The target was transcription elongation factor GreAB from a Chitinophagaceae bacterium.

Target sequence: MLTQQKPIVLSKQDHGLITEYLRNGTWLKPSDQPNAIQLEAELKRAEIVDNSDLPSDVVSLNSSVTVKEMRSGSRMTLKIVIPELANVKEKRISILSPIGTALIGFRKADVVQWTVPSGEKTFLIEDVKHETARAMS

Starting nanobody, numbered sequentially along the chain: QVQLQESGGGLVQAGGSLRLSCVASGRSFSGDVTVWFRQAPGKERKFVAAILGTITQYAESVKGRFTISRDNAKNTVHLQMNSLKPEDTAVYYCHSAEANREPSYWGKGTQVTVSS

Computed backbone of the complex, before any changes:
């Protein structure tokens, strides 16, 4: 391999929580299985840091992420959450969704690309903002 | 070894223009998303403009005043900054990356100071 891909960066807390959700399997729809498999592989390679050492520009659970889709120019701000807290109307997106899986553990300025039925989409992570407490709702 | 080097910054009066350049060595820009970010004192780095191939994107605050472009022959990305305002004062950083887990690169930054 000429270029080694960099690992995602996660806090101990987030890594543990996401791992537990994947191992229990109780919220996986059949359509989520490919994303769950990909996320499990990424978790095995993740750079795990203490909660206090997580860089402020890393996409984590409950952070607000602003992305720009390069082709369309569409800009959206969303929060990546555990599945039970997902609510599309409030822009809370499940970690097990395609976009949640694609973004977790990346940093501001990173470029994320994945293939959807309509073609390949390229997103620039414009901004990441962290909240100090996790919401149950 | 990949390096990005910005140039073209300086002191300019409000209403003036500057042209920034970002030159890559050890890597071609042609497959990358190349982005200008800026950082004012005490503030976070903020997105300014991005280019991917012929696709360009801008922060709302700079649309109509700034133009990003790429010169493939010189492996250089430019930021033409017109109608400069004191609010544009910042260190401007060039960043370039392929998608996903591929390595990405920051330049060291170039200072732009717009006096009123």
């Amino acid at each position: 391999m000429l270029t080694q891909q960099k690992p995602i960066v996660l806090s101990k807390q987030d890594h543990g929580l996401i791992t537990e959700y994947l191992r229990n399997g109780t919220w996986l729809k059949p359509s989520d299985q490919p994303n769950a498999i990909q996320l499990e592989a990424e978790l095995k390679r993740a750079e795990i840091v203490d909660n206090s050492d997580l860089p402020s520009d890393v996409v984590s659970l409950n952070s607000s992420v602003t992305v720009k889709e390069m082709r369309s120019g569409s800009r959206m701000t969303l929060k990546i959450v555990i599945p039970e807290l997902a609510n599309v109307k409030e822009k809370r997106i499940s970690i097990l969704s395609p976009i949640g899986t694609a973004l977790i553990g990346f940093r501001k300025a990173d470029v994320v690309q994945w293939t959807v039925p309509s073609g390949e989409k390229t997103f620039l992570i414009e901004d990441v903002k962290h909240e100090t407490a996790r919401a149950m709702s | 070894q990949v390096q990005l080097q910005e140039s073209g910054g300086g002191l300019v009066q409000a209403g003036g223009s500057l042209r920034l350049s970002c030159v890559a060595s050890g890597r071609s820009f042609s497959g990358d998303v190349t982005v200008w970010f800026r950082q004012a004192p005490g503030k976070e780095r903020k997105f300014v403009a991005a280019i991917l191939g012929t696709i360009t994107q801008y922060a709302e605050s700079v649309k109509g005043r700034f133009t990003i472009s790429r010169d493939n022959a010189k492996n250089t990305v430019h930021l033409q900054m017109n109608s400069l305002k004191p609010e544009d004062t910042a260190v401007y950083y060039c960043h370039s990356a392929e998608a996903n887990r591929e390595p990405s690169y920051w330049g060291k930054g170039t200072q732009v100071t717009v006096s009123s």

All structures and binding effects described here were computed rather than measured, so however plausible, they remain predictions.

Val35Leu, in the binder's CDR1, ranked worse than the starting design, which stayed the baseline. Both valine and leucine rested against target Leu124, so the longer side chain found no new partner, while binder Glu44 lost its salt bridge to target Lys129. The extra bulk may have nudged the two proteins out of register.

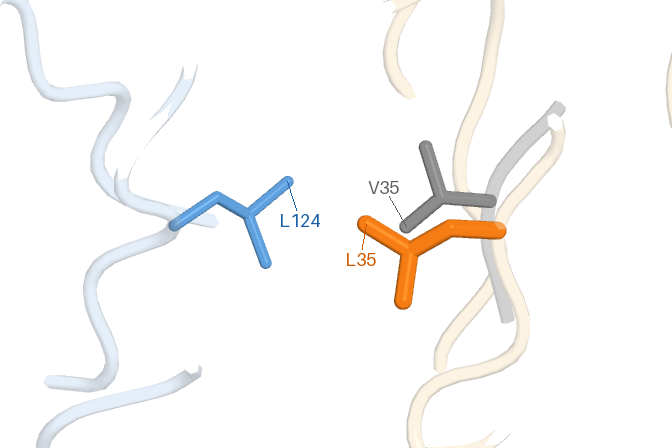
Val35Leu beside target Leu124, with the old side chain in gray, the new one in orange and the target in blue. Only one of the repeated predictions is pictured each time, with dashes for its possible hydrogen bonds; the text follows the consensus of the predictions, so the two can differ.

With Ala50Met/Ile51His/Arg101Tyr/Glu102Lys, predicted affinity decreased sharply. In the baseline, binder Ala50 lay against target Met70, and binder Arg101 formed a salt bridge with target Glu42 and a backbone hydrogen bond with target Lys6. The other two positions only grazed the target. The variant could not be placed reliably, so crowding near Met70 and altered charge in CDR3 were possible causes that could not be separated.

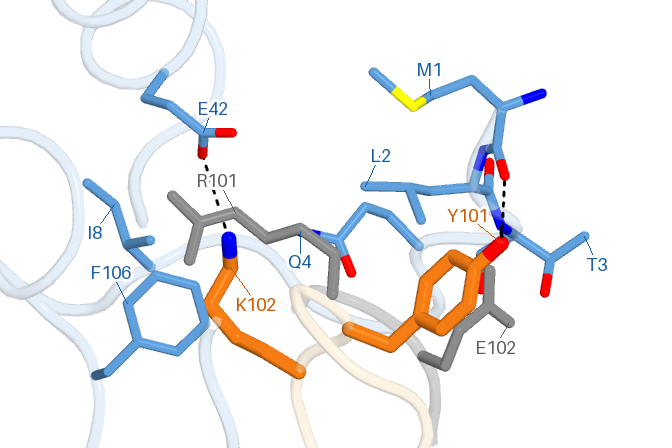
Arg101Tyr and Glu102Lys, shown with target Met1 to Gln4, Ile8, Glu42 and Phe106.

Val33Leu/Leu52Val/Tyr58Trp/Pro103Glu was predicted to be severely damaging. Binder Val33 had touched target Met70 and Val111, and binder Leu52 had also met Met70, whereas positions 58 and 103 contributed little direct contact. No dependable binding arrangement emerged. Reshaping two side chains around one methionine may have spoiled a hydrophobic fit, though no single swap could be blamed.

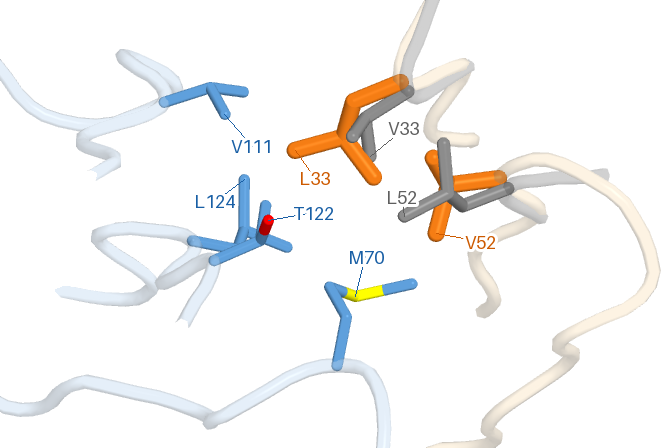
Val33Leu and Leu52Val superimposed on the baseline's pose, with target Met70, Val111, Thr122 and Leu124.

Ile55Lys, in CDR2, made the modelled interaction weaker. The isoleucine had brushed target Met70 and Arg71, and the variant's placement was uncertain. A positive lysine close to a positive arginine would plausibly be unfavorable, even at the rim of an interface.

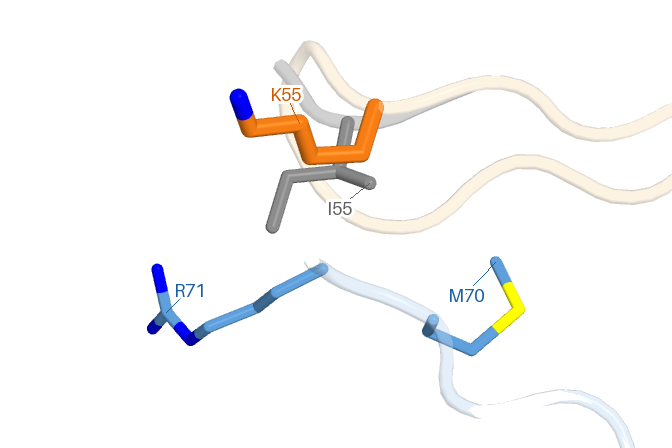
Ile55Lys near target Met70 and Arg71.

Glu98Leu, in CDR3, was predicted to boost binding and was carried into the new baseline. Old and new side chains alike made only marginal contact with target Val111, so the contacts did not explain the gain. Removing a charge near a hydrophobic surface, or changing the loop's preferred shape, might have helped.

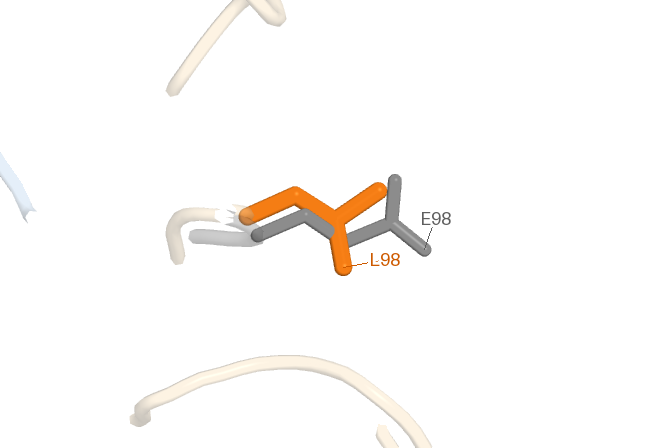
Glu98Leu, with no target residue near enough to be drawn.

Leu52Glu/Ile55His/Leu98Met/Ser104Thr ranked about level with the baseline and was not kept. Binder Glu52 retained the leucine's contacts with target Met70 and Thr122 and added a hydrogen bond to the threonine, while binder His55 still leaned on target Arg71. However, binder position 104 lost its hydrogen bond to target Lys6, and binder Asn100 lost those to the backbone of target Val111 and Gln113. Gains and losses may have cancelled.

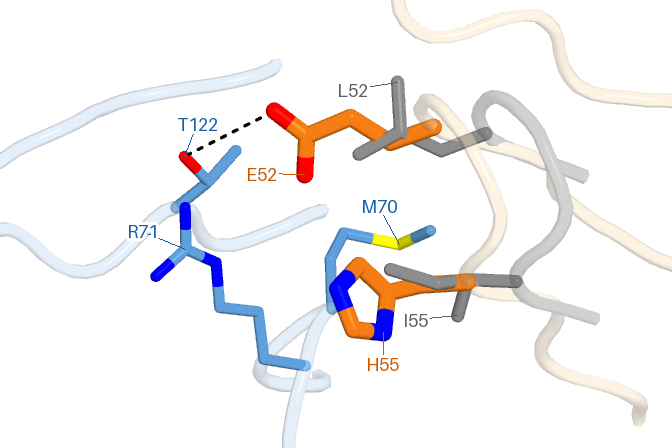
Leu52Glu and Ile55His with target Met70, Arg71 and Thr122.

For Ala50Gly/Leu52Ala/Arg101Lys/Pro103Asn, the modelled interaction became much weaker, and no trustworthy complex was obtained. The first two swaps trimmed side chains that had covered target Met70, which probably removed useful hydrophobic surface. Lysine preserved the charge with which binder Arg101 had paired with target Glu42, but that was not enough to sustain this combination. Gaining a glycine and losing a proline could also have loosened the loops.

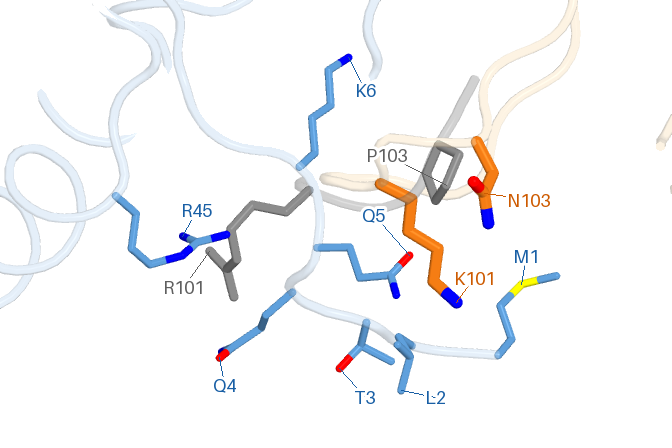
Arg101Lys and Pro103Asn with target Met1 to Lys6 and target Arg45.

Glu102Ile, in CDR3, was predicted to diminish binding. The glutamate had skimmed target Gln5 and Lys6, whereas the isoleucine settled against target Thr3. The contacts gave no clear reason for the decline, and the case showed that a new contact need not mean a better design.

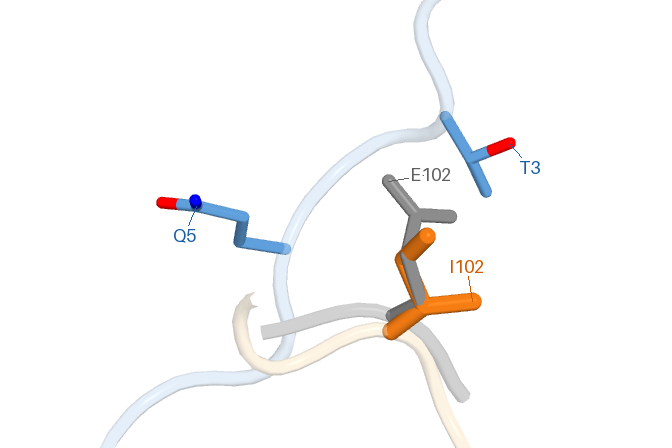
Glu102Ile alongside target Thr3 and Gln5.

Ala50Leu/Leu52Pro/Ala97Ser ranked far worse. All three binder positions had been in contact: Ala50 with target Met70, Leu52 with target Met70 and Thr122, and Ala97 with target Val111. With no reliable placement for the variant, the explanation was necessarily tentative. Leucine might have crowded the methionine, proline might have distorted CDR2, and serine brought a polar group to a nonpolar contact.

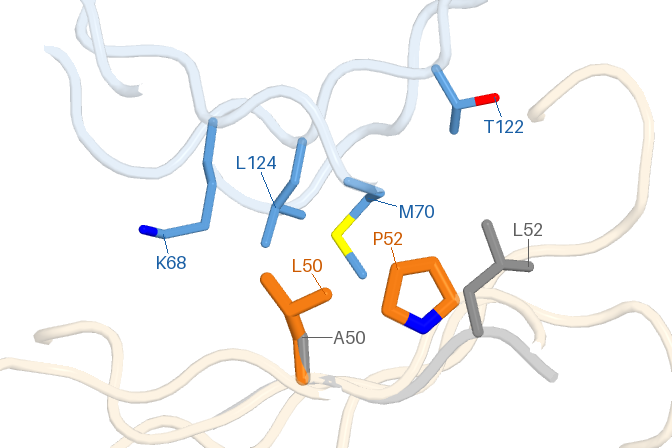
Ala50Leu and Leu52Pro overlaid on the baseline's pose, with target Lys68, Met70, Thr122 and Leu124.

Predicted affinity decreased with Gln57Val, in CDR2. Valine still touched target Lys68 and Met70, but it could not replace the glutamine's hydrogen bond to the Met70 backbone. Contacts shifted elsewhere too: binder Tyr58 and Asn100 gained backbone hydrogen bonds to target Lys68 and Lys6, respectively, while binder Phe37 left target Lys108 and binder Arg101 lost its salt bridge. The simplest inference was that position 57 benefited from a side chain able to hydrogen bond.

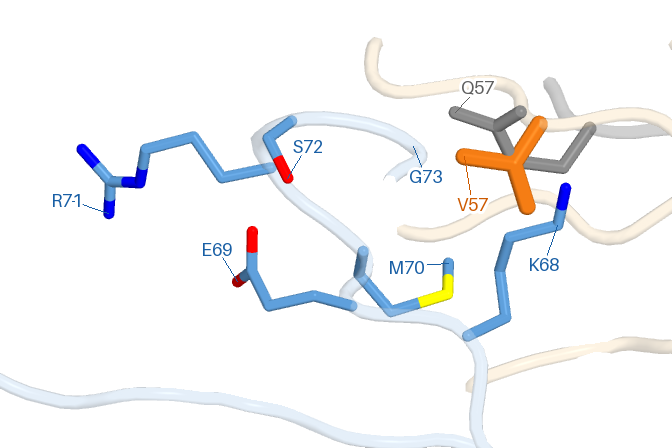
Gln57Val beside the target stretch from Lys68 to Gly73.

Ser104Glu, in CDR3, was predicted to be highly damaging. The serine had formed a hydrogen bond with target Lys6, and the variant had no well-defined bound position. Glutamate might seem a natural partner for lysine, but target Asp110 was also nearby. Because threonine had given up the same bond in a tolerated variant, added charge or length seemed a likelier cause than the missing bond alone.

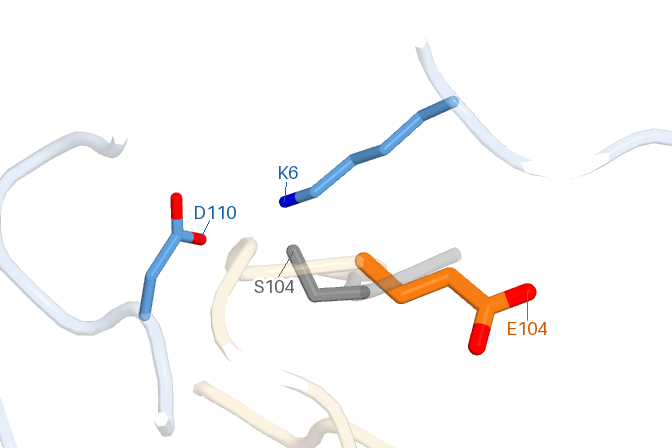
Ser104Glu laid onto the baseline's pose, with target Lys6 and Asp110.

Leu52Trp/Thr56Pro/Ala99Pro/Glu102Ile strengthened the modelled interaction, and all four swaps entered the baseline. Binder Trp52 kept target Met70 and Thr122 and also reached Arg71, a setting suited to a broad aromatic ring. Binder Pro99 lay against target Val111 as well as Gln113, while binder Pro56 and Ile102 made no consistent contact. The wider packing at 52 and 99 was a plausible source of the gain, although neither was isolated. Glu102Ile, unfavorable alone, may have been a passenger or behaved differently in this company.

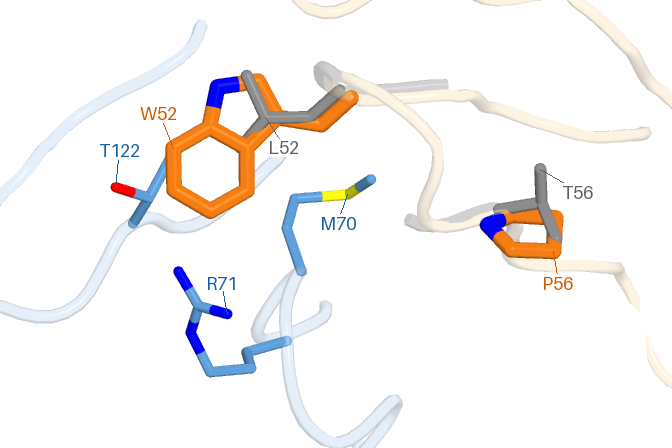
Leu52Trp and Thr56Pro with target Met70, Arg71 and Thr122.

With Asp32Tyr/Gly53Glu/Arg101Leu, predicted affinity increased, and this variant became the baseline. Binder Arg101 had paired with target Glu42 but had also sat near the like charge of target Arg45. Leucine gave up both the attraction and the repulsion and rested on target Thr3. The backbone hydrogen bond to target Lys6 passed from binder position 101 to Asn100, and binder Ile102 gained one with target Gln4.

Elsewhere, binder Tyr32 had no persistent partner, binder Glu53 only grazed target Arg71, and binder Val33 lost touch with target Met70. Better backbone pairing with the target's N-terminal segment may have outweighed the salt bridge, but the credit belonged to the three swaps together.

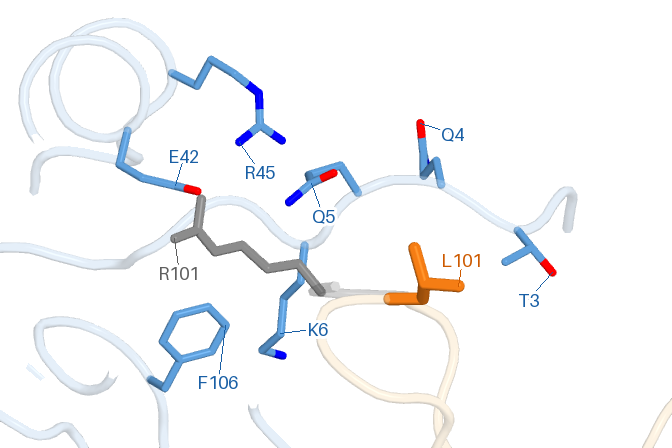
Arg101Leu with target Thr3 to Lys6, Glu42, Arg45 and Phe106.

Pro99Leu, in CDR3, was predicted to diminish binding greatly. Leucine touched target Val111 and Gln113 just as proline had, and the only contact lost was between binder Pro103 and target Met1, which hardly explained so large an effect. Since alanine had also served at 99, the position probably suited a compact residue, with proline perhaps steadying the loop as well.

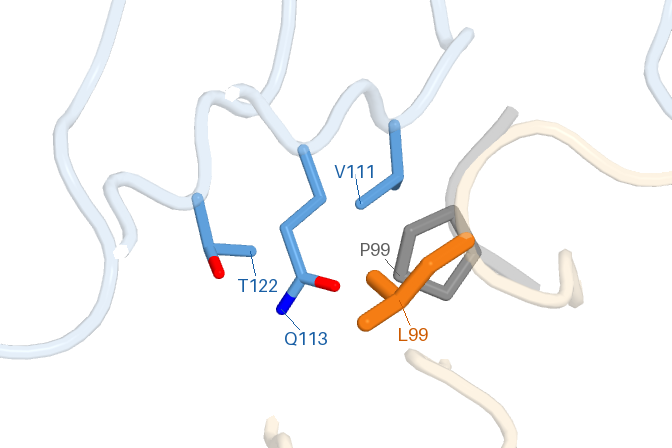
Pro99Leu beside target Val111, Gln113 and Thr122.

Ile55Leu/Gln57Asn/Leu98Phe/Ile102Thr was predicted to be tolerated without advantage, so the baseline stood. Binder Leu55 still met target Arg71, binder Asn57 kept the hydrogen bond to the target Met70 backbone, and binder Thr102 preserved the backbone pairing with target Gln4. Binder Phe98 found no steady partner. Binder Tyr58 gained a backbone hydrogen bond to target Lys68, and binder Asn100 shifted its packing from target Val112 to Gln113. Survival of the main interactions probably accounted for the even result.

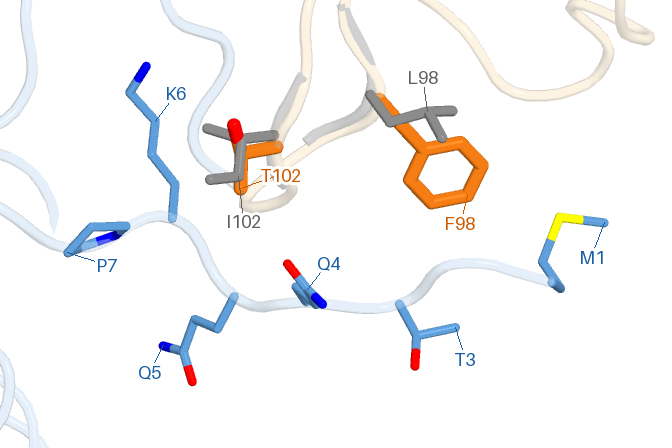
Ile102Thr and Leu98Phe with target Met1 and Thr3 to Pro7.

The best design overall carried Asp32Tyr/Leu52Trp/Gly53Glu/Thr56Pro/Glu98Leu/Ala99Pro/Arg101Leu/Glu102Ile. It ranked far better than the start, and its interface was predicted with confidence.

Final sequence: QVQLQESGGGLVQAGGSLRLSCVASGRSFSGYVTVWFRQAPGKERKFVAAIWETIPQYAESVKGRFTISRDNAKNTVHLQMNSLKPEDTAVYYCHSALPNLIPSYWGKGTQVTVSS

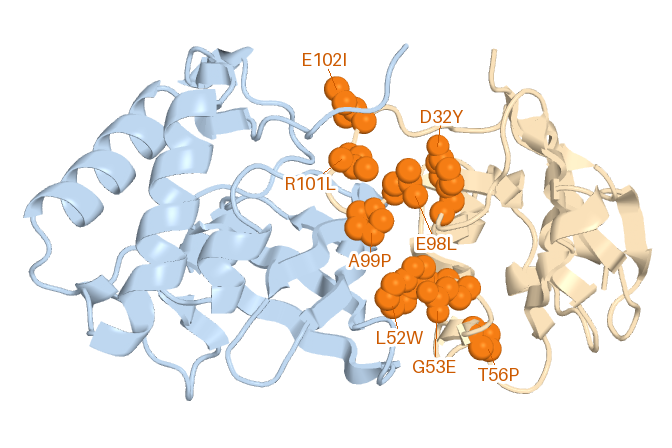
The whole final complex, with the target in pale blue, the binder in pale orange and the side chains that differ from the start as orange spheres.

The predictions favored a binder that covered the target's Met70, Val111 and Leu124 with closely fitted nonpolar side chains. On the binder, that meant valine at 33 and 35, alanine at 50, a large residue such as tryptophan at 52 and a compact one at 99, although the preferences at 33, 50 and 52 rested on combined swaps. They also favored an amide at 57 to reach the target backbone, an uncharged residue at 55 beside target Arg71, and a hydrophobic one at 98. Binder Phe37, Phe47, His95 and Trp106 supported the interface around target Ala109 and Leu124 but were never varied.

In CDR3, the favored arrangement used binder Asn100 and Ile102 to hydrogen bond with the target backbone at Gln4, Lys6, Val111 and Gln113, and it did not require a salt bridge to target Glu42. The predictions argued against leucine at binder positions 35 or 99, lysine at 55, valine at 57 and glutamate at 104, and against combinations that resized position 50 or put valine, alanine or proline at 52.